Interviewer: The target is a putative HTH-type transcriptional regulator from the PVC group, with this sequence: MPSVPGPVIAQNNRPVLSLKAWQHAAECLRVLAHPVRLQIVQLLLTERCTVGEIAERCGISPSQTSEHLKLLQRCGFLGCDKEARFAYYRVIEPELANIMCCIENKFQASAS

The starting minibinder is: QSPEEASNNLVNDLYFELLMYLAEPGKSPRDLIEFIKGLIRELEAAPYKSERHRRFIEWLKRSVRQLERELQ

Here is the predicted structure of the unmutated complex.
Amino acid sequence: MPSVPGPVIAQNNRPVLSLKAWQHAAECLRVLAHPVRLQIVQLLLTERCTVGEIAERCGISPSQTSEHLKLLQRCGFLGCDKEARFAYYRVIEPELANIMCCIENKFQASAS
Amino acid sequence: QSPEEASNNLVNDLYFELLMYLAEPGKSPRDLIEFIKGLIRELEAAPYKSERHRRFIEWLKRSVRQLERELQ
Repeated sequence: MPSVPGPVIAQNNRPVLSLKAWQHAAECLRVLAHPVRLQIVQLLLTERCTVGEIAERCGISPSQTSEHLKLLQRCGFLGCDKEARFAYYRVIEPELANIMCCIENKFQASAS
Repeated sequence: QSPEEASNNLVNDLYFELLMYLAEPGKSPRDLIEFIKGLIRELEAAPYKSERHRRFIEWLKRSVRQLERELQ
């Protein structure tokens, strides 16, 4: 049974968040709380992909994909590496893997 | 499960509740403070507290104090 990683905050002596940082975190969690964006994050945790690859794998248009990626990138969840004429997206926020693991463990048992 | 596993599971559960709370729109800073205070009450009621459990309580308490100072 893969353990759900504990909260990073509880594992370290982290400073507390300012009110602005709490507000930004809330906005970014609301960005993440979308079925398509969760699907994109799940994909990008295992491999990096171009917009076209994400659009194909997630079953949405490239323009819808680009809009989702911009939101996730603005929150610092995703980075983009440009190689030749392609842009490859990947997850860069370490906590996102932990959040996704929690979601998968909580809902996978109920969805079976 | 062992007391330590139960303690760590409670920490994970309440951390996830905090994330779900933050993902809901329309919360004021006062609402956040009261929600965190509720989490602290649940965590303190537990009979056994792992080191992670104690650290989470302390972080939440510091967070409440900081938020209250900013709202003065």

Designer: All structures and outcomes here are predictions, not measurements, and real binding may differ.

Interviewer: What does changing the binder's R to M at position 52 do?

Designer: It is predicted to be harmless, ranking about the same. In helix 3, arginine only grazes the target's G6, P7, A10 and Q11, while methionine settles against G6. That brings no clear advantage, so the starting design remains the parent sequence.

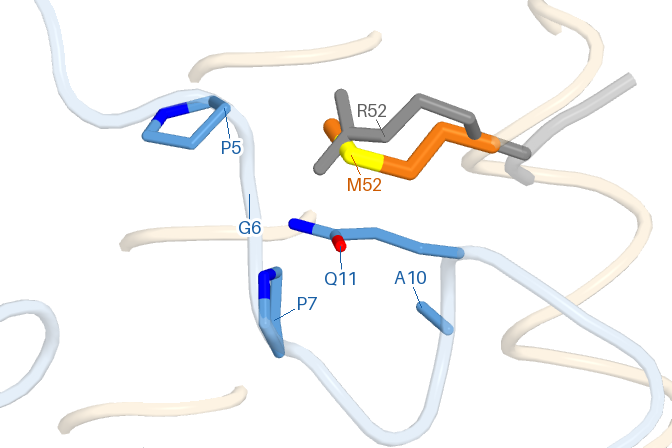
R to M at position 52, with the old side chain gray, the new one orange, and target P5, G6, P7, A10 and Q11 blue. Only one of the repeated predictions is pictured each time, with dashes for its possible hydrogen bonds; the text follows the consensus of the predictions, so the two can differ.

Interviewer: What about F to W at position 56?

Designer: That ranks better and becomes the parent sequence. The helix 3 phenylalanine hardly reaches target A10, whereas tryptophan rests against target P7, and its broader ring plausibly suits proline's nonpolar surface. Binder Y15 also gains a hydrogen bond to the backbone of target V4, and binder W59 trades target I9 for P5.

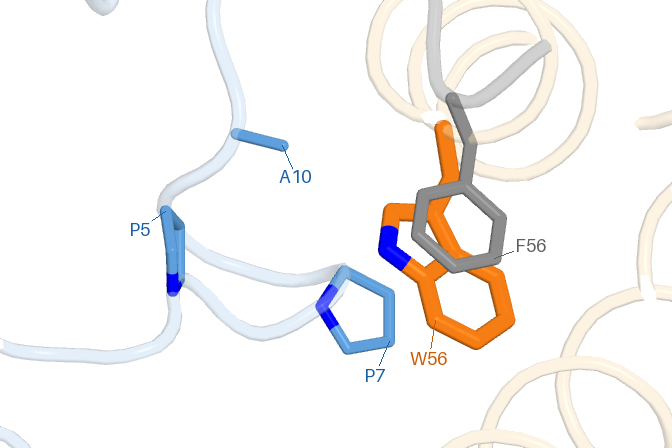
F to W at position 56, beside target P5, P7 and A10.

Interviewer: And E to L at position 70?

Designer: This mutation is predicted to be very harmful. Near the end of helix 3, glutamate lies against target S18 and L19 and hydrogen-bonds to the latter's backbone. Leucine still touches target L19, but its side chain cannot accept a hydrogen bond, which probably matters here. Bonds to target V4 and R30 also disappear. The binder keeps E70.

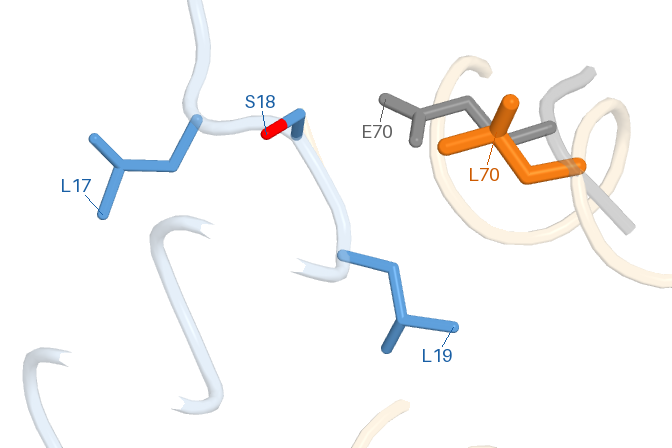
E to L at position 70, with target L17, S18 and L19.

Interviewer: How does Q to Y at position 66 fare?

Designer: It ranks level with the parent sequence and is not kept. Glutamine in helix 3 meets target V16, and the larger tyrosine adds L17 and S18 on the same loop, while binder Y15 loses its bond to target V4. Covering more surface does not automatically help.

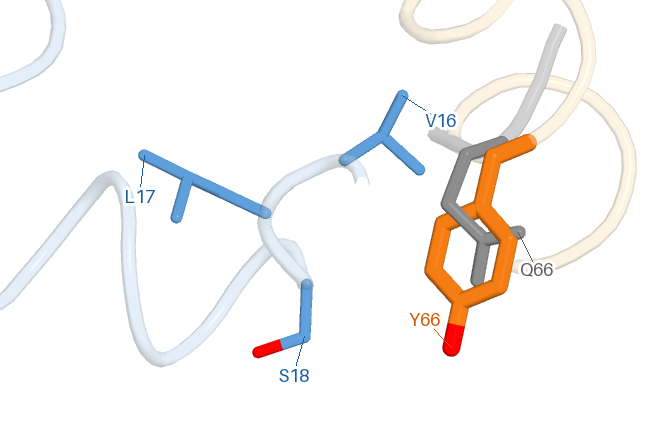
Q to Y at position 66, alongside target V16, L17 and S18.

Interviewer: What happens with P to Q at position 25?

Designer: The step is predicted to be harmless, without any gain. Both side chains lean on target R30 from a binder loop, which suggests that this contact does not need proline's rigid ring. The parent sequence stays as it is.

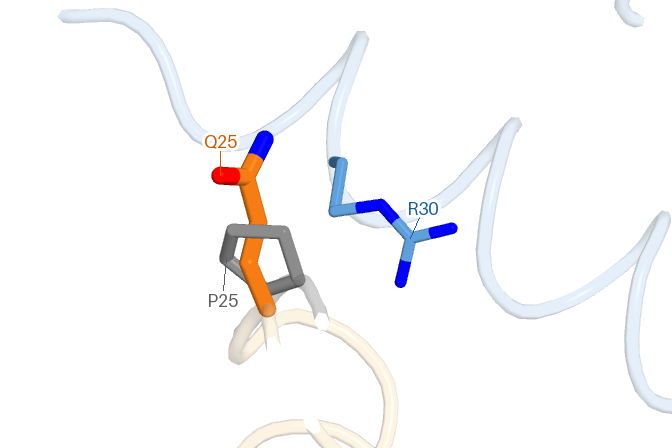
P to Q at position 25, near target R30.

Interviewer: And L to N at position 32?

Designer: It ranks far worse, so leucine stays. From helix 2, leucine presses against target W22. The polar asparagine makes no lasting contact with the target, and binder L18 loses that tryptophan too. The ring seems to need a cluster of hydrophobic side chains around it.

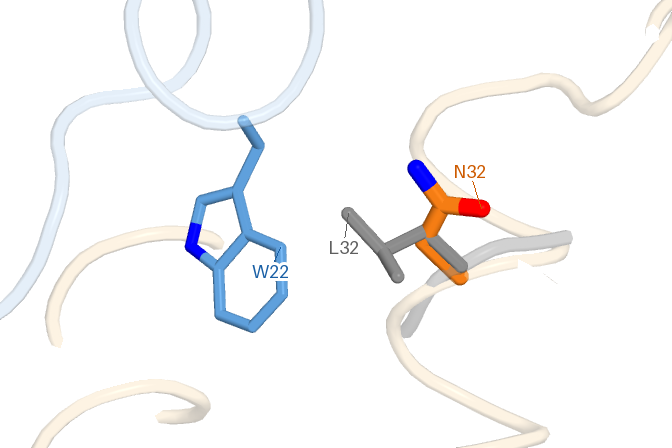
L to N at position 32, next to target W22.

Interviewer: What comes of A to E at position 23?

Designer: It is predicted to be very harmful and is dropped. This helix 1 alanine just brushes target L29 and R30, and with glutamate the binder cannot be placed reliably. There may be no room for a larger, charged group, though there are no dependable new contacts to confirm that.

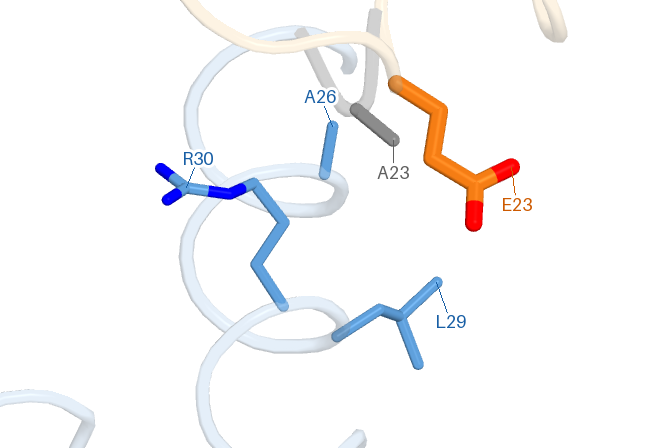
A to E at position 23, with target A26, L29 and R30.

Interviewer: How about F to L at position 16?

Designer: This one is predicted to be helpful and joins the parent sequence. Phenylalanine in helix 1 contacts target C102, I103 and K106, and leucine retains the latter two. Meanwhile, binder N12 picks up target C102, binder Y15 packs against target E95, and binder A23 meets target R30. A smaller hydrophobic side chain may let the whole helix sit more snugly.

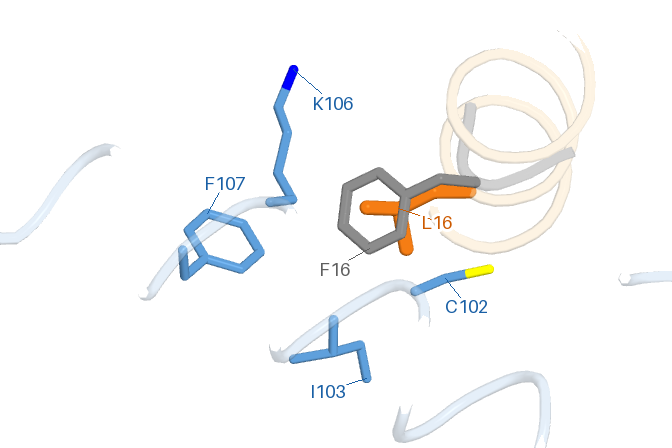
F to L at position 16, beside target C102, I103, K106 and F107.

Interviewer: The next step combines D to A at position 13, L to V at position 19 and R to M at position 52. How does it do?

Designer: The combination ranks better, and all three mutations carry forward. In helix 1, position 13 has no stable target contact before or after, and valine at 19 keeps leucine's hydrophobic partners, target L29 and I99. Methionine at 52 lies against target P7 and Q11, where arginine only skims P7. That mutation makes no difference alone in the starting design, but binder W56 is now nearby, so the gain cannot be assigned to any one change.

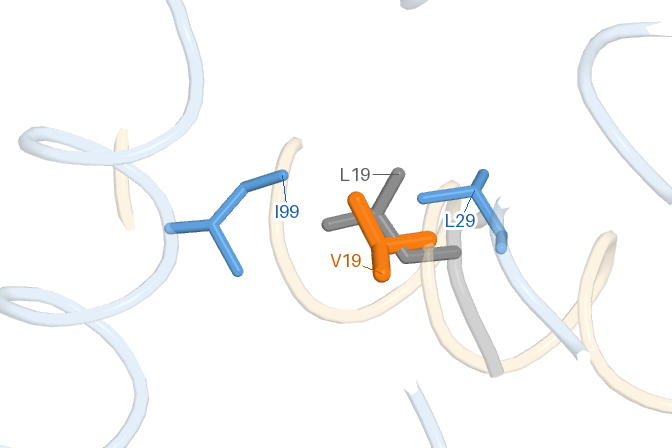
L to V at position 19, with target L29 and I99.

Interviewer: What does W to Q at position 59 do?

Designer: It ranks far worse and is discarded. This helix 3 tryptophan spans target P5, A10, V16, L17 and W22, and hydrogen-bonds to the backbone of target R14. Glutamine retains only P5, and binder M52, R55 and S63 lose contacts as well. A large aromatic ring appears to bridge these parts of the target, and new contacts around target V4 and P5 do not make up for it.

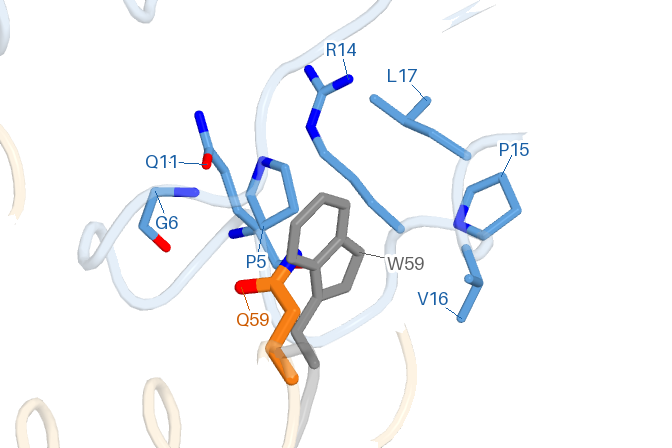
W to Q at position 59, with target residues including P5, R14, V16 and L17.

Interviewer: And L to Q at position 67?

Designer: That is predicted to be very harmful. Leucine in helix 3 sits against target L19 and W22, while the glutamine variant has no trustworthy binding arrangement. A polar amide is probably a poor match for this oily patch, and leucine is retained.

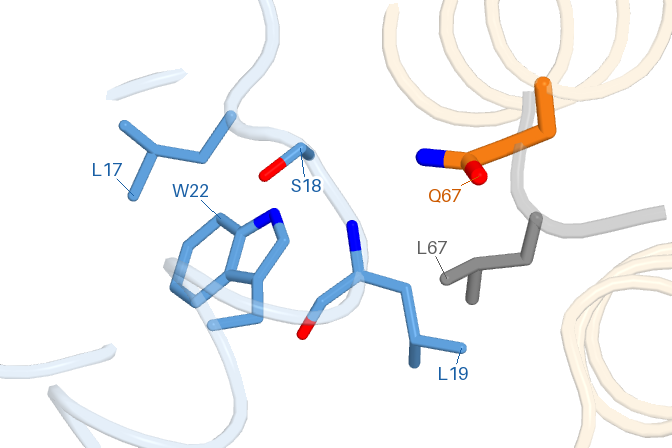
L to Q at position 67, near target L17, S18, L19 and W22.

Interviewer: What about L to P at position 16?

Designer: Proline ranks far worse and is not adopted. In the current parent sequence, leucine touches target C102, I103 and K106, but proline reaches only C102. Binder Y15 also loses its hydrogen bond to target E95. Proline lacks the backbone NH that a helix relies on, so it may distort helix 1 besides covering less surface.

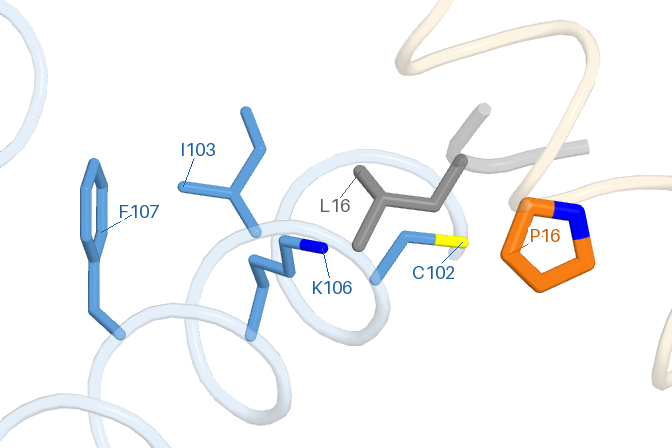
L to P at position 16, alongside target C102, I103, K106 and F107.

Interviewer: How does E to M at position 70 turn out?

Designer: It is predicted to be very harmful, so glutamate remains. Methionine holds no steady contact, giving up target S18, L19 and the backbone hydrogen bond. Both nonpolar replacements fare badly here, which strengthens the inference that this position needs a hydrogen-bond acceptor.

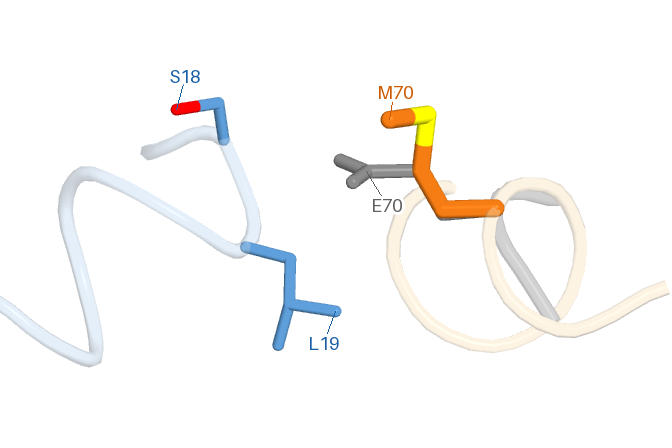
E to M at position 70, beside target S18 and L19.

Interviewer: What follows from L to S at position 22, L to R at position 32 and I to T at position 36 together?

Designer: The set ranks far worse, and none is kept. All three original side chains, from helices 1 and 2, contact target W22, and binder L22 also meets target A26 and L29. With the more polar replacements, the binder's placement becomes uncertain. Loss of the hydrophobic cluster is a likely cause, but this step cannot apportion the damage.

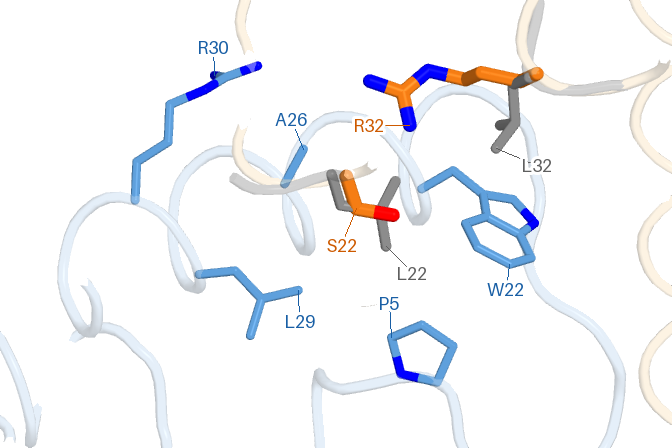
L to S at position 22 and L to R at position 32, overlaid on the earlier design's pose, with target P5, W22, A26, L29 and R30.

Interviewer: And L to F at position 18, with P to I at position 29 and S to F at position 63?

Designer: Together they are predicted to be very harmful, leaving the parent sequence unchanged. Binder L18, P29 and S63, one in each helix, touch target W22, L19 and V16 respectively. No convincing complex emerges for the variant. Added bulk may crowd the interface, though no single mutation can be blamed.

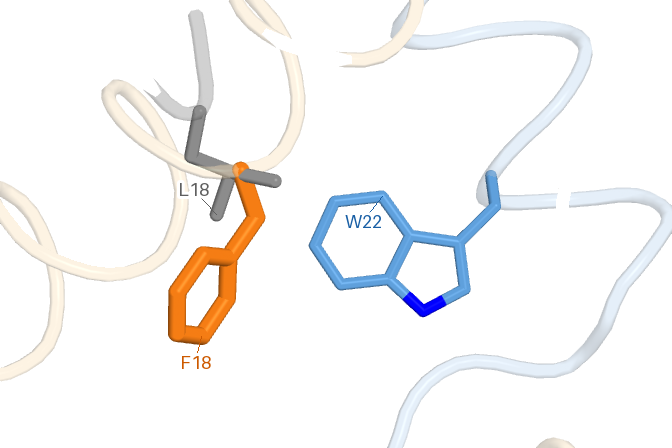
L to F at position 18, next to target W22.

Interviewer: What happens with L to Y at position 22?

Designer: It ranks far worse and is set aside. The helix 1 leucine fits among target W22, A26 and L29, and with tyrosine it is unclear where the binder sits. The larger ring or its hydroxyl may not suit that nonpolar space.

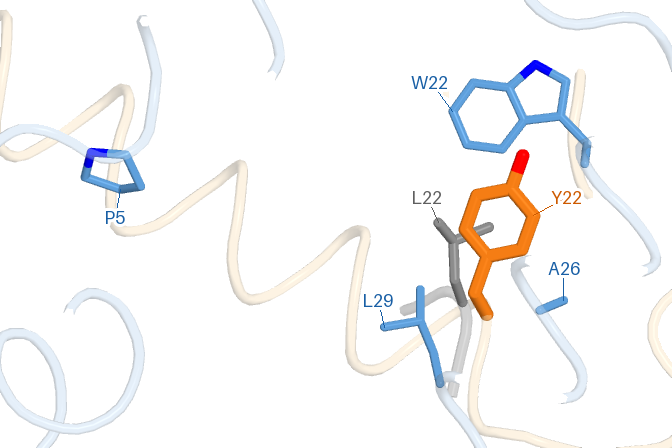
L to Y at position 22, with target P5, W22, A26 and L29.

Interviewer: How about R to T at position 55?

Designer: It is predicted to be harmless, but ranks no better and is not carried forward. Arginine in helix 3 touches target Q11 and hydrogen-bonds to its backbone, while the shorter threonine meets target A10. Either that bond is dispensable, or new contacts from binder L22, A23 and P25 to target R30 may offset its loss.

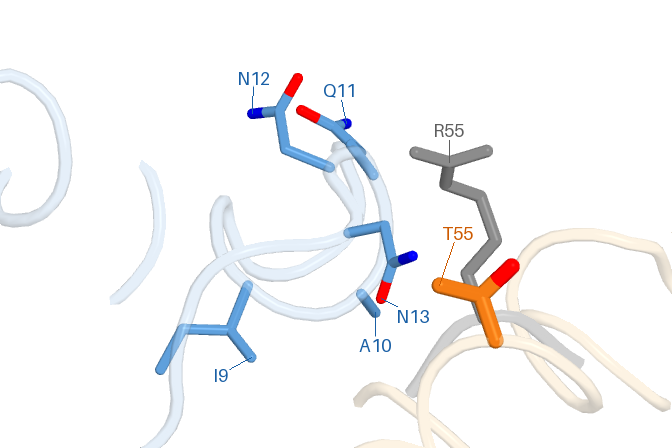
R to T at position 55, near target I9, A10, Q11, N12 and N13.

Interviewer: Which design ranks best overall?

Designer: The one carrying A13, L16, V19, M52 and W56. It ranks far better than the start, and its interface is predicted with confidence: QSPEEASNNLVNALYLELVMYLAEPGKSPRDLIEFIKGLIRELEAAPYKSEMHRRWIEWLKRSVRQLERELQ

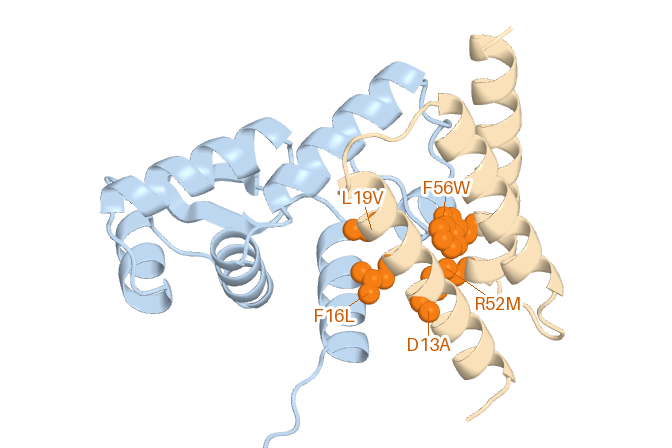
The whole final complex, with the target pale blue, the binder pale orange, and side chains that differ from the start as orange spheres.

Interviewer: So what does this target want from a binder?

Designer: The predictions favor aliphatic side chains around target W22, supplied by binder L18, L22, L32, I36 and L67. They favor tryptophan at binder position 59 to bridge target P5, V16 and W22, and another at 56 against target P7. Position 70 does best with glutamate, which can hydrogen-bond to the backbone of target L19.

Along helix 1, leucine is preferred at 16, facing target C102, I103 and K106, and alanine is preferred over glutamate at 23. Binder Y15 packs broadly and bonds to target E95, although no step tests it. Positions 25, 55 and 66 tolerate the replacements tried.

The predictions argue against polar residues or extra bulk in the hydrophobic cluster, proline within helix 1, and nonpolar substitutes for binder E70.